# Substitutions in a nanobody against a Flavobacteriaceae acyl carrier protein

Target, acyl carrier protein from Flavobacteriaceae: METEERYQKLKEIIKIYLPEDVSILEVTNESHFINELNINSANLVDIVLDVEDAFDITLENEDMDQMLTVNDALQIIQNKLDAK

Starting nanobody, numbered sequentially along the chain: DVQLVESGGGLVQAGGSLRLSCAASGFTFSDYEMYWGRQAPGKGREWVSGISPDGSDTAYASSVKGRFTISRDNAKNTLYLQMNNLKPEDTALYYCVKFGLVPYGDTGLLKMSLYWGQGTQVTVSS

Predicted structure:
Amino acid sequence: METEERYQKLKEIIKIYLPEDVSILEVTNESHFINELNINSANLVDIVLDVEDAFDITLENEDMDQMLTVNDALQIIQNKLDAK
Amino acid sequence: DVQLVESGGGLVQAGGSLRLSCAASGFTFSDYEMYWGRQAPGKGREWVSGISPDGSDTAYASSVKGRFTISRDNAKNTLYLQMNNLKPEDTALYYCVKFGLVPYGDTGLLKMSLYWGQGTQVTVSS
């Protein structure tokens, strides 16, 4: 899967769960899911599951240690896809 | 270390009931939201139900609302799922899930903490 396709798919998932006061246009590769985008914990569970479904991958707890930013998520997704 | 051990699954006829249990250890159970998830063979994992740390607030996926009841006993470090009026589409491996935000070292940042148990099989025959 190409980098642009991964990025677009991830942004579409994130857009669903952004707080009303955060625009998808404000999201960058360096954006922190929790610490900057203010996505609540219940919606984070939904994001994790939506990502698993969209990319047909499984996210584990050790992945959470590395998943602070959008770019971190893109890298983890790529690593999971490469391991298929 | 976090451990989540599910039990109570089995084979049941449609319309029947089961009660699942999850024994939790390795963390302060009463501090965390807890969830049940499930996975049918060859499909992705999905959310089923969630419960607040003190048990006062619960949520359910639309497919199970009115049939399933989540509860917890913080004195016993145990999470429960009462499943009534079971349907064949409820057939899945059911997981106890710890999910929450925890400190990321001394950075002042938070990270996600996600643990799934091994699962207990529920099979609903028509």

All structures and outcomes here are computed predictions, and none has been tested experimentally.

1. The first step is L114H in CDR3, where the leucine rests against target M64 and its backbone hydrogen-bonds to target N61. Predicted binding is weaker than for the starting design, which remains the incumbent, or best design so far. The variant cannot be placed reliably on the target. A polar imidazole probably suits this hydrophobic spot poorly.

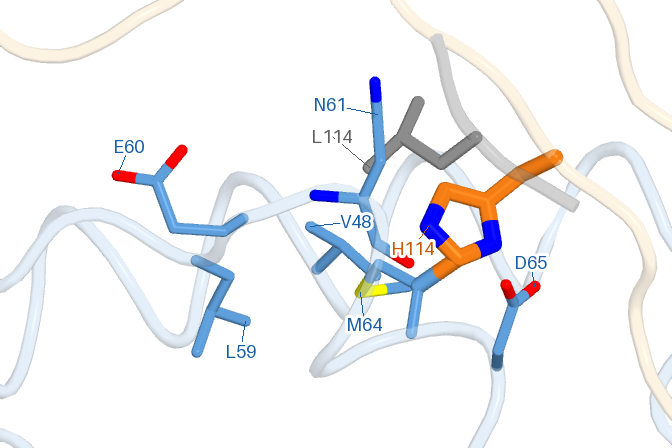
L114H near target V48, N61 and M64, with the old side chain in gray, the new one in orange and target residues in blue. Each close-up shows one of several predicted models, with close polar atoms joined by dashes; a bond that most other predictions lack is treated as absent in the text.

2. F99L replaces a CDR3 ring that lies against S41, L44 and V45 on a target helix. Predicted binding is about the same, and the incumbent stays. Leucine reaches S41 and V45 but not L44. Several hydrophobic contacts elsewhere lapse, while binder W116 gains a backbone hydrogen bond to target N61, which may compensate.

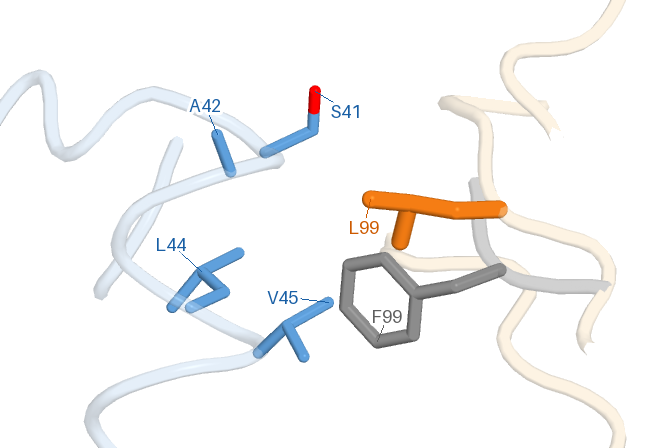
F99L beside target S41, L44 and V45.

3. S30D adds a negative charge at a CDR1 position with no persistent target contact. The variant ranks level with the incumbent and is not kept. Aspartate makes no lasting contact either, so the position is probably too remote to matter.

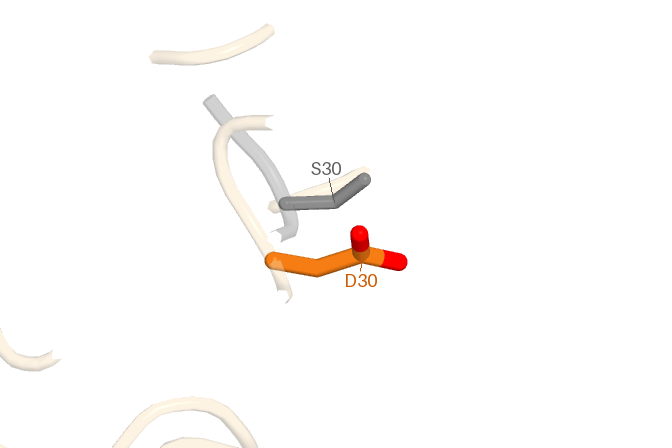
S30D, with no target residue close enough to be drawn.

4. Y115L removes a CDR3 tyrosine that both touches and hydrogen-bonds to target N61. The prediction shows no real change, so the incumbent stands. Leucine still touches N61, without the hydrogen bond, and binder L114 now reaches target V48. The bond appears dispensable.

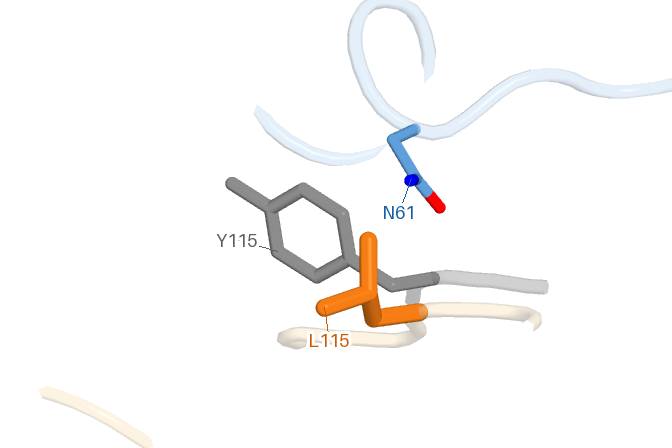
Y115L next to target N61.

5. S113L enlarges a CDR3 serine that only grazes target N61. The substitution is predicted to diminish binding and is dropped. No dependable binding geometry emerges, so contacts cannot explain the loss, though leucine may crowd the loop or alter its shape.

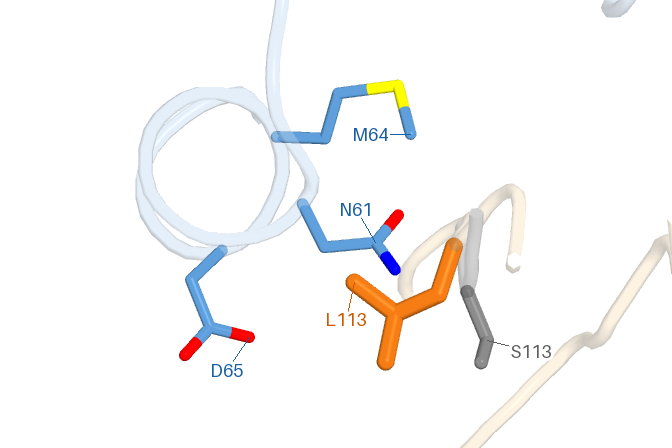
S113L near target N61, M64 and D65.

6. Y115V puts a small, branched side chain in place of the tyrosine bonded to target N61. Predicted binding holds steady, and tyrosine is retained. Valine behaves as leucine did, keeping the N61 contact while binder L114 gains target V48. This position seems tolerant of size.

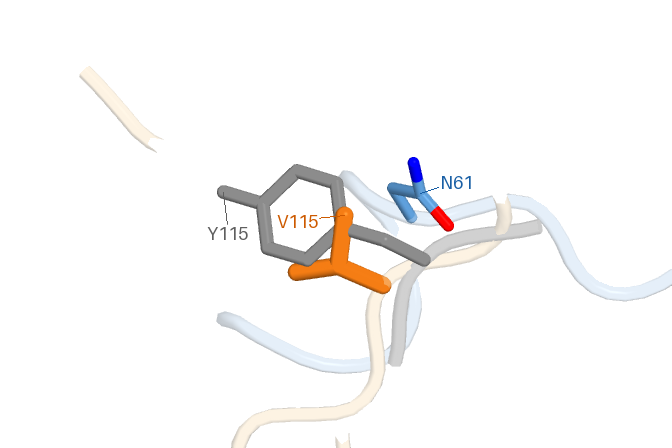
Y115V next to target N61.

7. L101F/S113L/L114V alters CDR3, where L101 touches target I34 and S41, S113 skims target N61, and L114 meets target N61 and M64. The combination comes out behind in the prediction and is set aside. Its placement on the target is uncertain. S113L was unfavorable alone and could account for this, so the other substitutions cannot be judged.

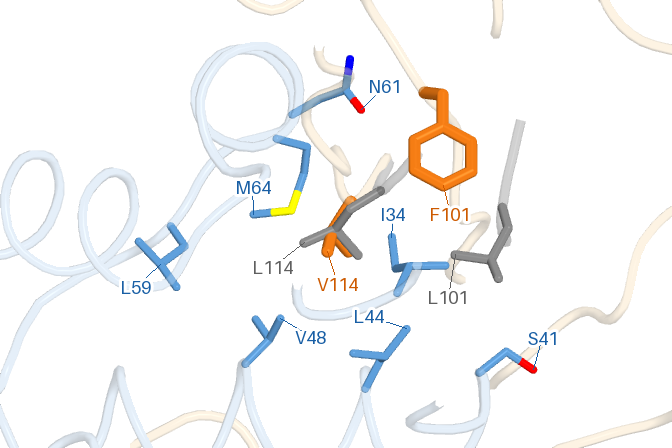
L101F and L114V, overlaid on the incumbent's pose, with target I34, S41, V48 and M64.

8. L110S shrinks a CDR3 leucine that contacts target I34 and hydrogen-bonds through its backbone to target N35. The variant ranks about equally, leaving the incumbent in place. Serine loses I34 but preserves the bond, which needs no particular side chain. Elsewhere, binder M112 leaves target M64, while binder L114 and W116 gain contacts with target V48 and N61, respectively.

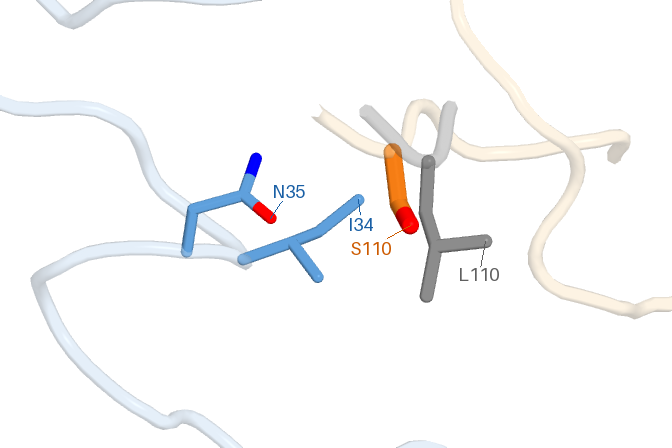
L110S beside target I34 and N35.

9. L110Y places a large aromatic at the same site, by target I34 and N35. Predicted binding is essentially unchanged, and the substitution is not adopted. Tyrosine keeps both interactions, and new contacts form with target H32, N35 and V48 through other CDR3 residues. Since serine and tyrosine both serve, the backbone probably matters most here.

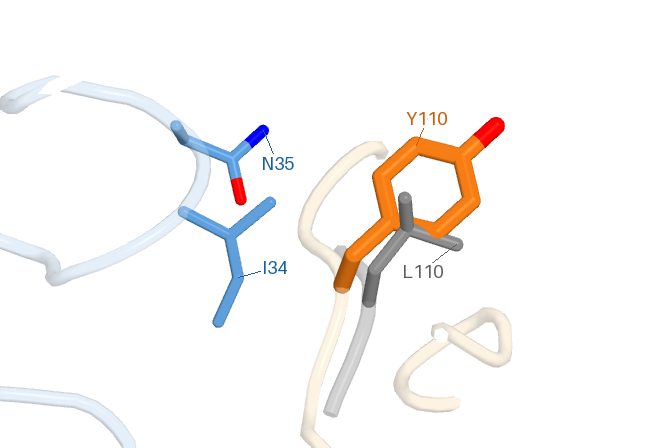
L110Y beside target I34 and N35.

10. F29S/L101I/Y115F changes a CDR1 phenylalanine with no stable target contact, the leucine against target I34 and S41, and the tyrosine bonded to target N61. The set is predicted to boost binding and becomes the incumbent. Binder S29 stays off the target, I101 adds target L44, and F115 touches N61 without a hydrogen bond. Binder L114 gains target V48 and M112 loses target M67, while the backbones of binder L110 and W116 bond to target H32 and N61, respectively. A closer hydrophobic fit is plausible, but no single substitution can be credited.

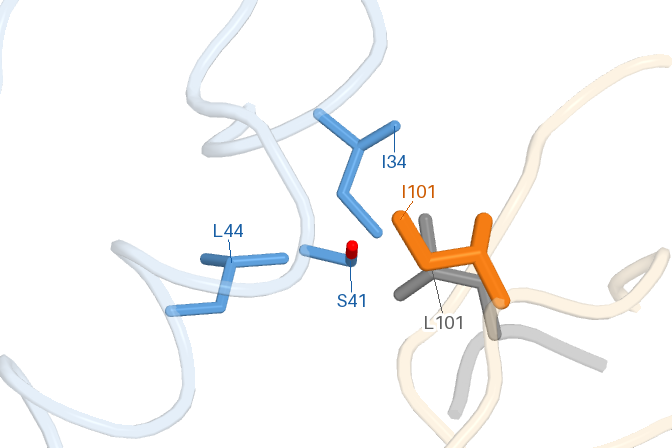
L101I with target I34, S41 and L44.

11. F99Y/L109T/F115L acts on CDR3 residues that touch the target at S41, L44 and V45 (F99), at N35 (L109) and at N61 (F115). Predicted binding is much weaker, and the incumbent is unchanged. The variant has no reliable placement. Leucine was tolerated at 115 earlier, so suspicion falls on a hydroxyl near the hydrophobic helix face or a shorter side chain at 109, although neither is isolated.

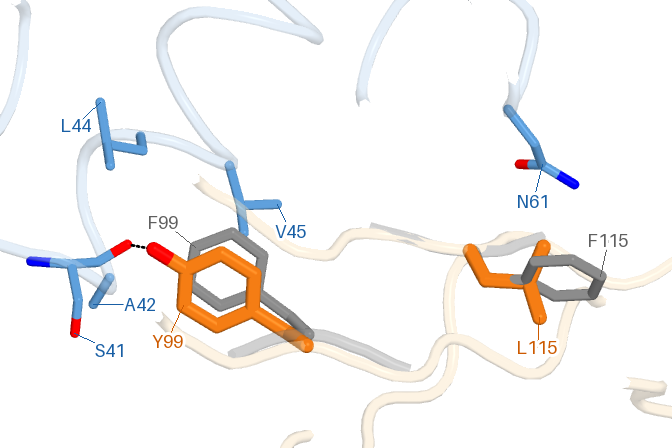
F99Y and F115L near target S41, L44, V45 and N61.

12. L114A trims the leucine that now spans target V48 and M64 to a methyl group. It ranks far lower and is discarded. Alanine still touches M64 but not V48, and binder L110 loses its bond to target H32. Together with L114H, this suggests that the site needs both bulk and nonpolar character.

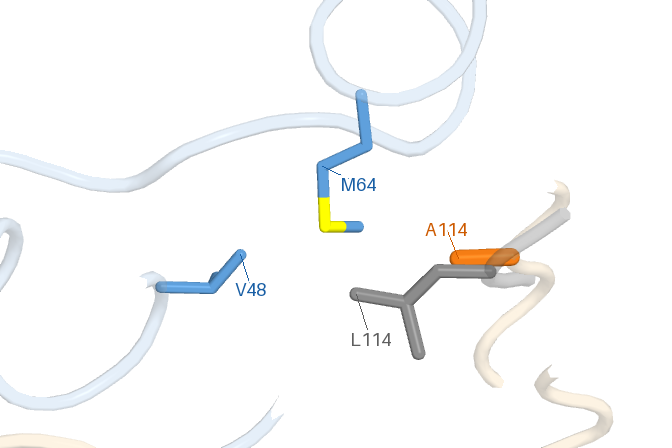
L114A with target V48 and M64.

13. I101L/L110Y/F115Y restores two starting residues and revisits position 110. In the incumbent, I101 touches target I34, S41 and L44, L110 engages target H32, I34 and N35, and F115 touches target N61. The variant comes out behind in the prediction and is not carried forward. Binder L101 retains only I34, and Y110 only the N35 bond. The restored hydrogen bond from binder Y115 to N61 and added contacts with target H32 and D65 apparently fail to offset the looser fit, though the substitutions' effects cannot be separated.

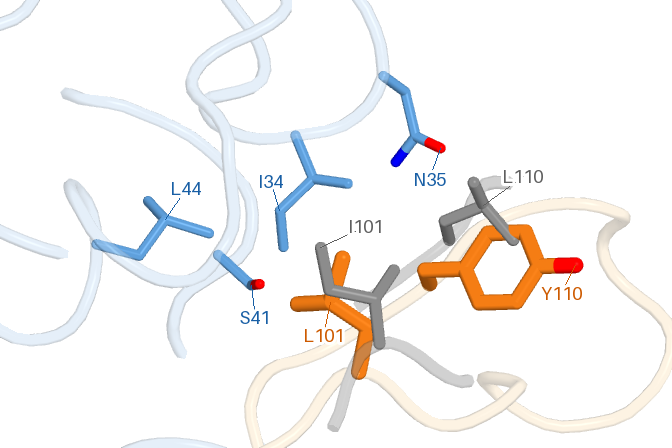
L110Y and I101L with target I34, N35, S41 and L44.

14. L109Y exchanges the CDR3 leucine lying against target N35 for an aromatic residue. Predicted binding is stronger, making this the new incumbent. Tyrosine covers target H32 as well as N35, and binder G108 gains a backbone hydrogen bond to N35 as binder L110 loses its bond to H32. A broad ring with a polar tip likely suits this polar target loop.

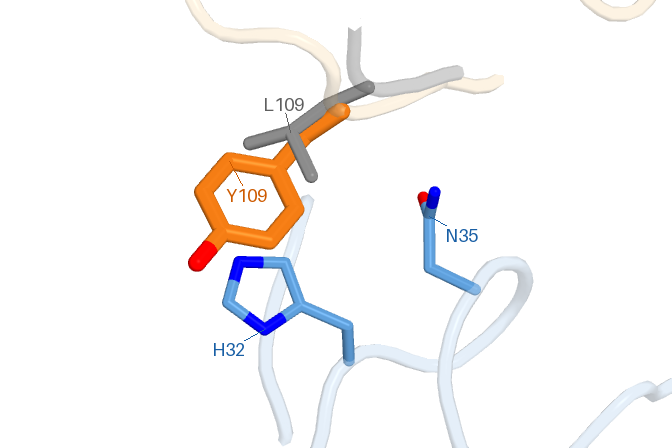
L109Y beside target H32 and N35.

15. F99M substitutes a flexible chain for the ring against target S41, L44 and V45. The variant ranks higher and takes over as incumbent. Methionine touches the same residues, and binder I101 loses target L44, so the contacts do not explain the gain. Methionine may follow the helix surface better than a rigid ring while reaching farther than leucine.

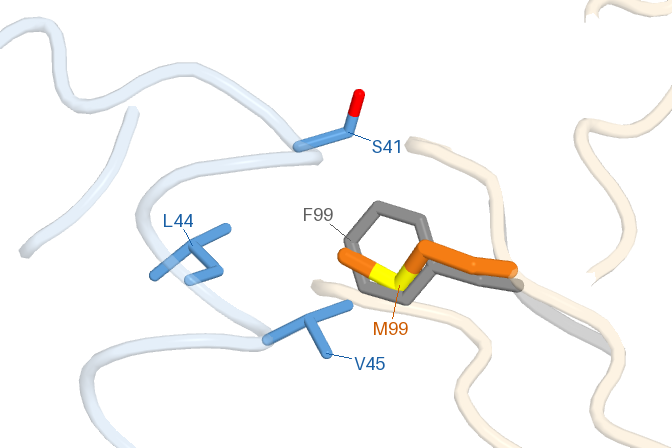
F99M against target S41, L44 and V45.

16. M112L replaces the CDR3 methionine that extends among target L44, V48 and M67. This is predicted to diminish binding sharply, and methionine stays. Leucine touches S41 and L44 instead, missing V48 and M67. Binder Y35, M99 and L114 also lose target V45, L44 and V48, respectively. The shorter, branched chain probably fits the site poorly and unsettles its neighbors.

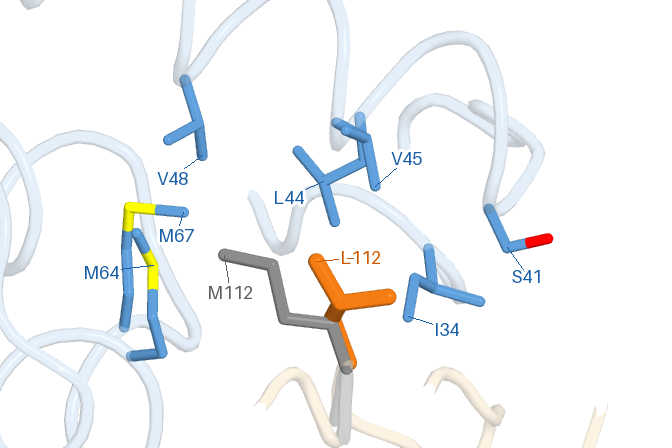
M112L among target S41, L44, V48 and M67.

The best design overall comes from step 15 and carries F29S/F99M/L101I/L109Y/Y115F. It ranks far higher than the starting nanobody, and its interface is predicted with confidence.

Final sequence: DVQLVESGGGLVQAGGSLRLSCAASGFTSSDYEMYWGRQAPGKGREWVSGISPDGSDTAYASSVKGRFTISRDNAKNTLYLQMNNLKPEDTALYYCVKMGIVPYGDTGYLKMSLFWGQGTQVTVSS

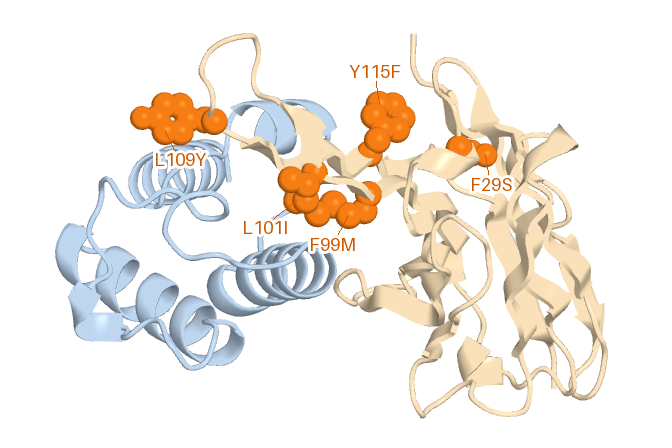
The final complex, with the target in pale blue, the binder in pale orange and side chains that differ from the start as orange spheres.

Against this target, the predictions favor a CDR3 that covers the hydrophobic surface of L44, V45, V48, M64 and M67. On the binder, that means methionine at 99 and 112 and leucine at 114. Isoleucine at 101 and phenylalanine at 115 are supported only in combination. The target's H32 and N35 loop favors tyrosine at binder 109 and a backbone hydrogen bond from 110, where the side chain can vary.

Around this core, the modelled interface retains salt bridges from binder R45 to target E52 and binder K111 to target D65, plus a hydrogen bond from binder E33 to target S41. Binder Y35 meets target V45, Y104 meets target L68, and W47 and W116 meet target L49. None of these binder positions was varied. The predictions argue against histidine or alanine at binder 114 and leucine at 112 or 113, and they show no need for a side-chain hydrogen bond from 115.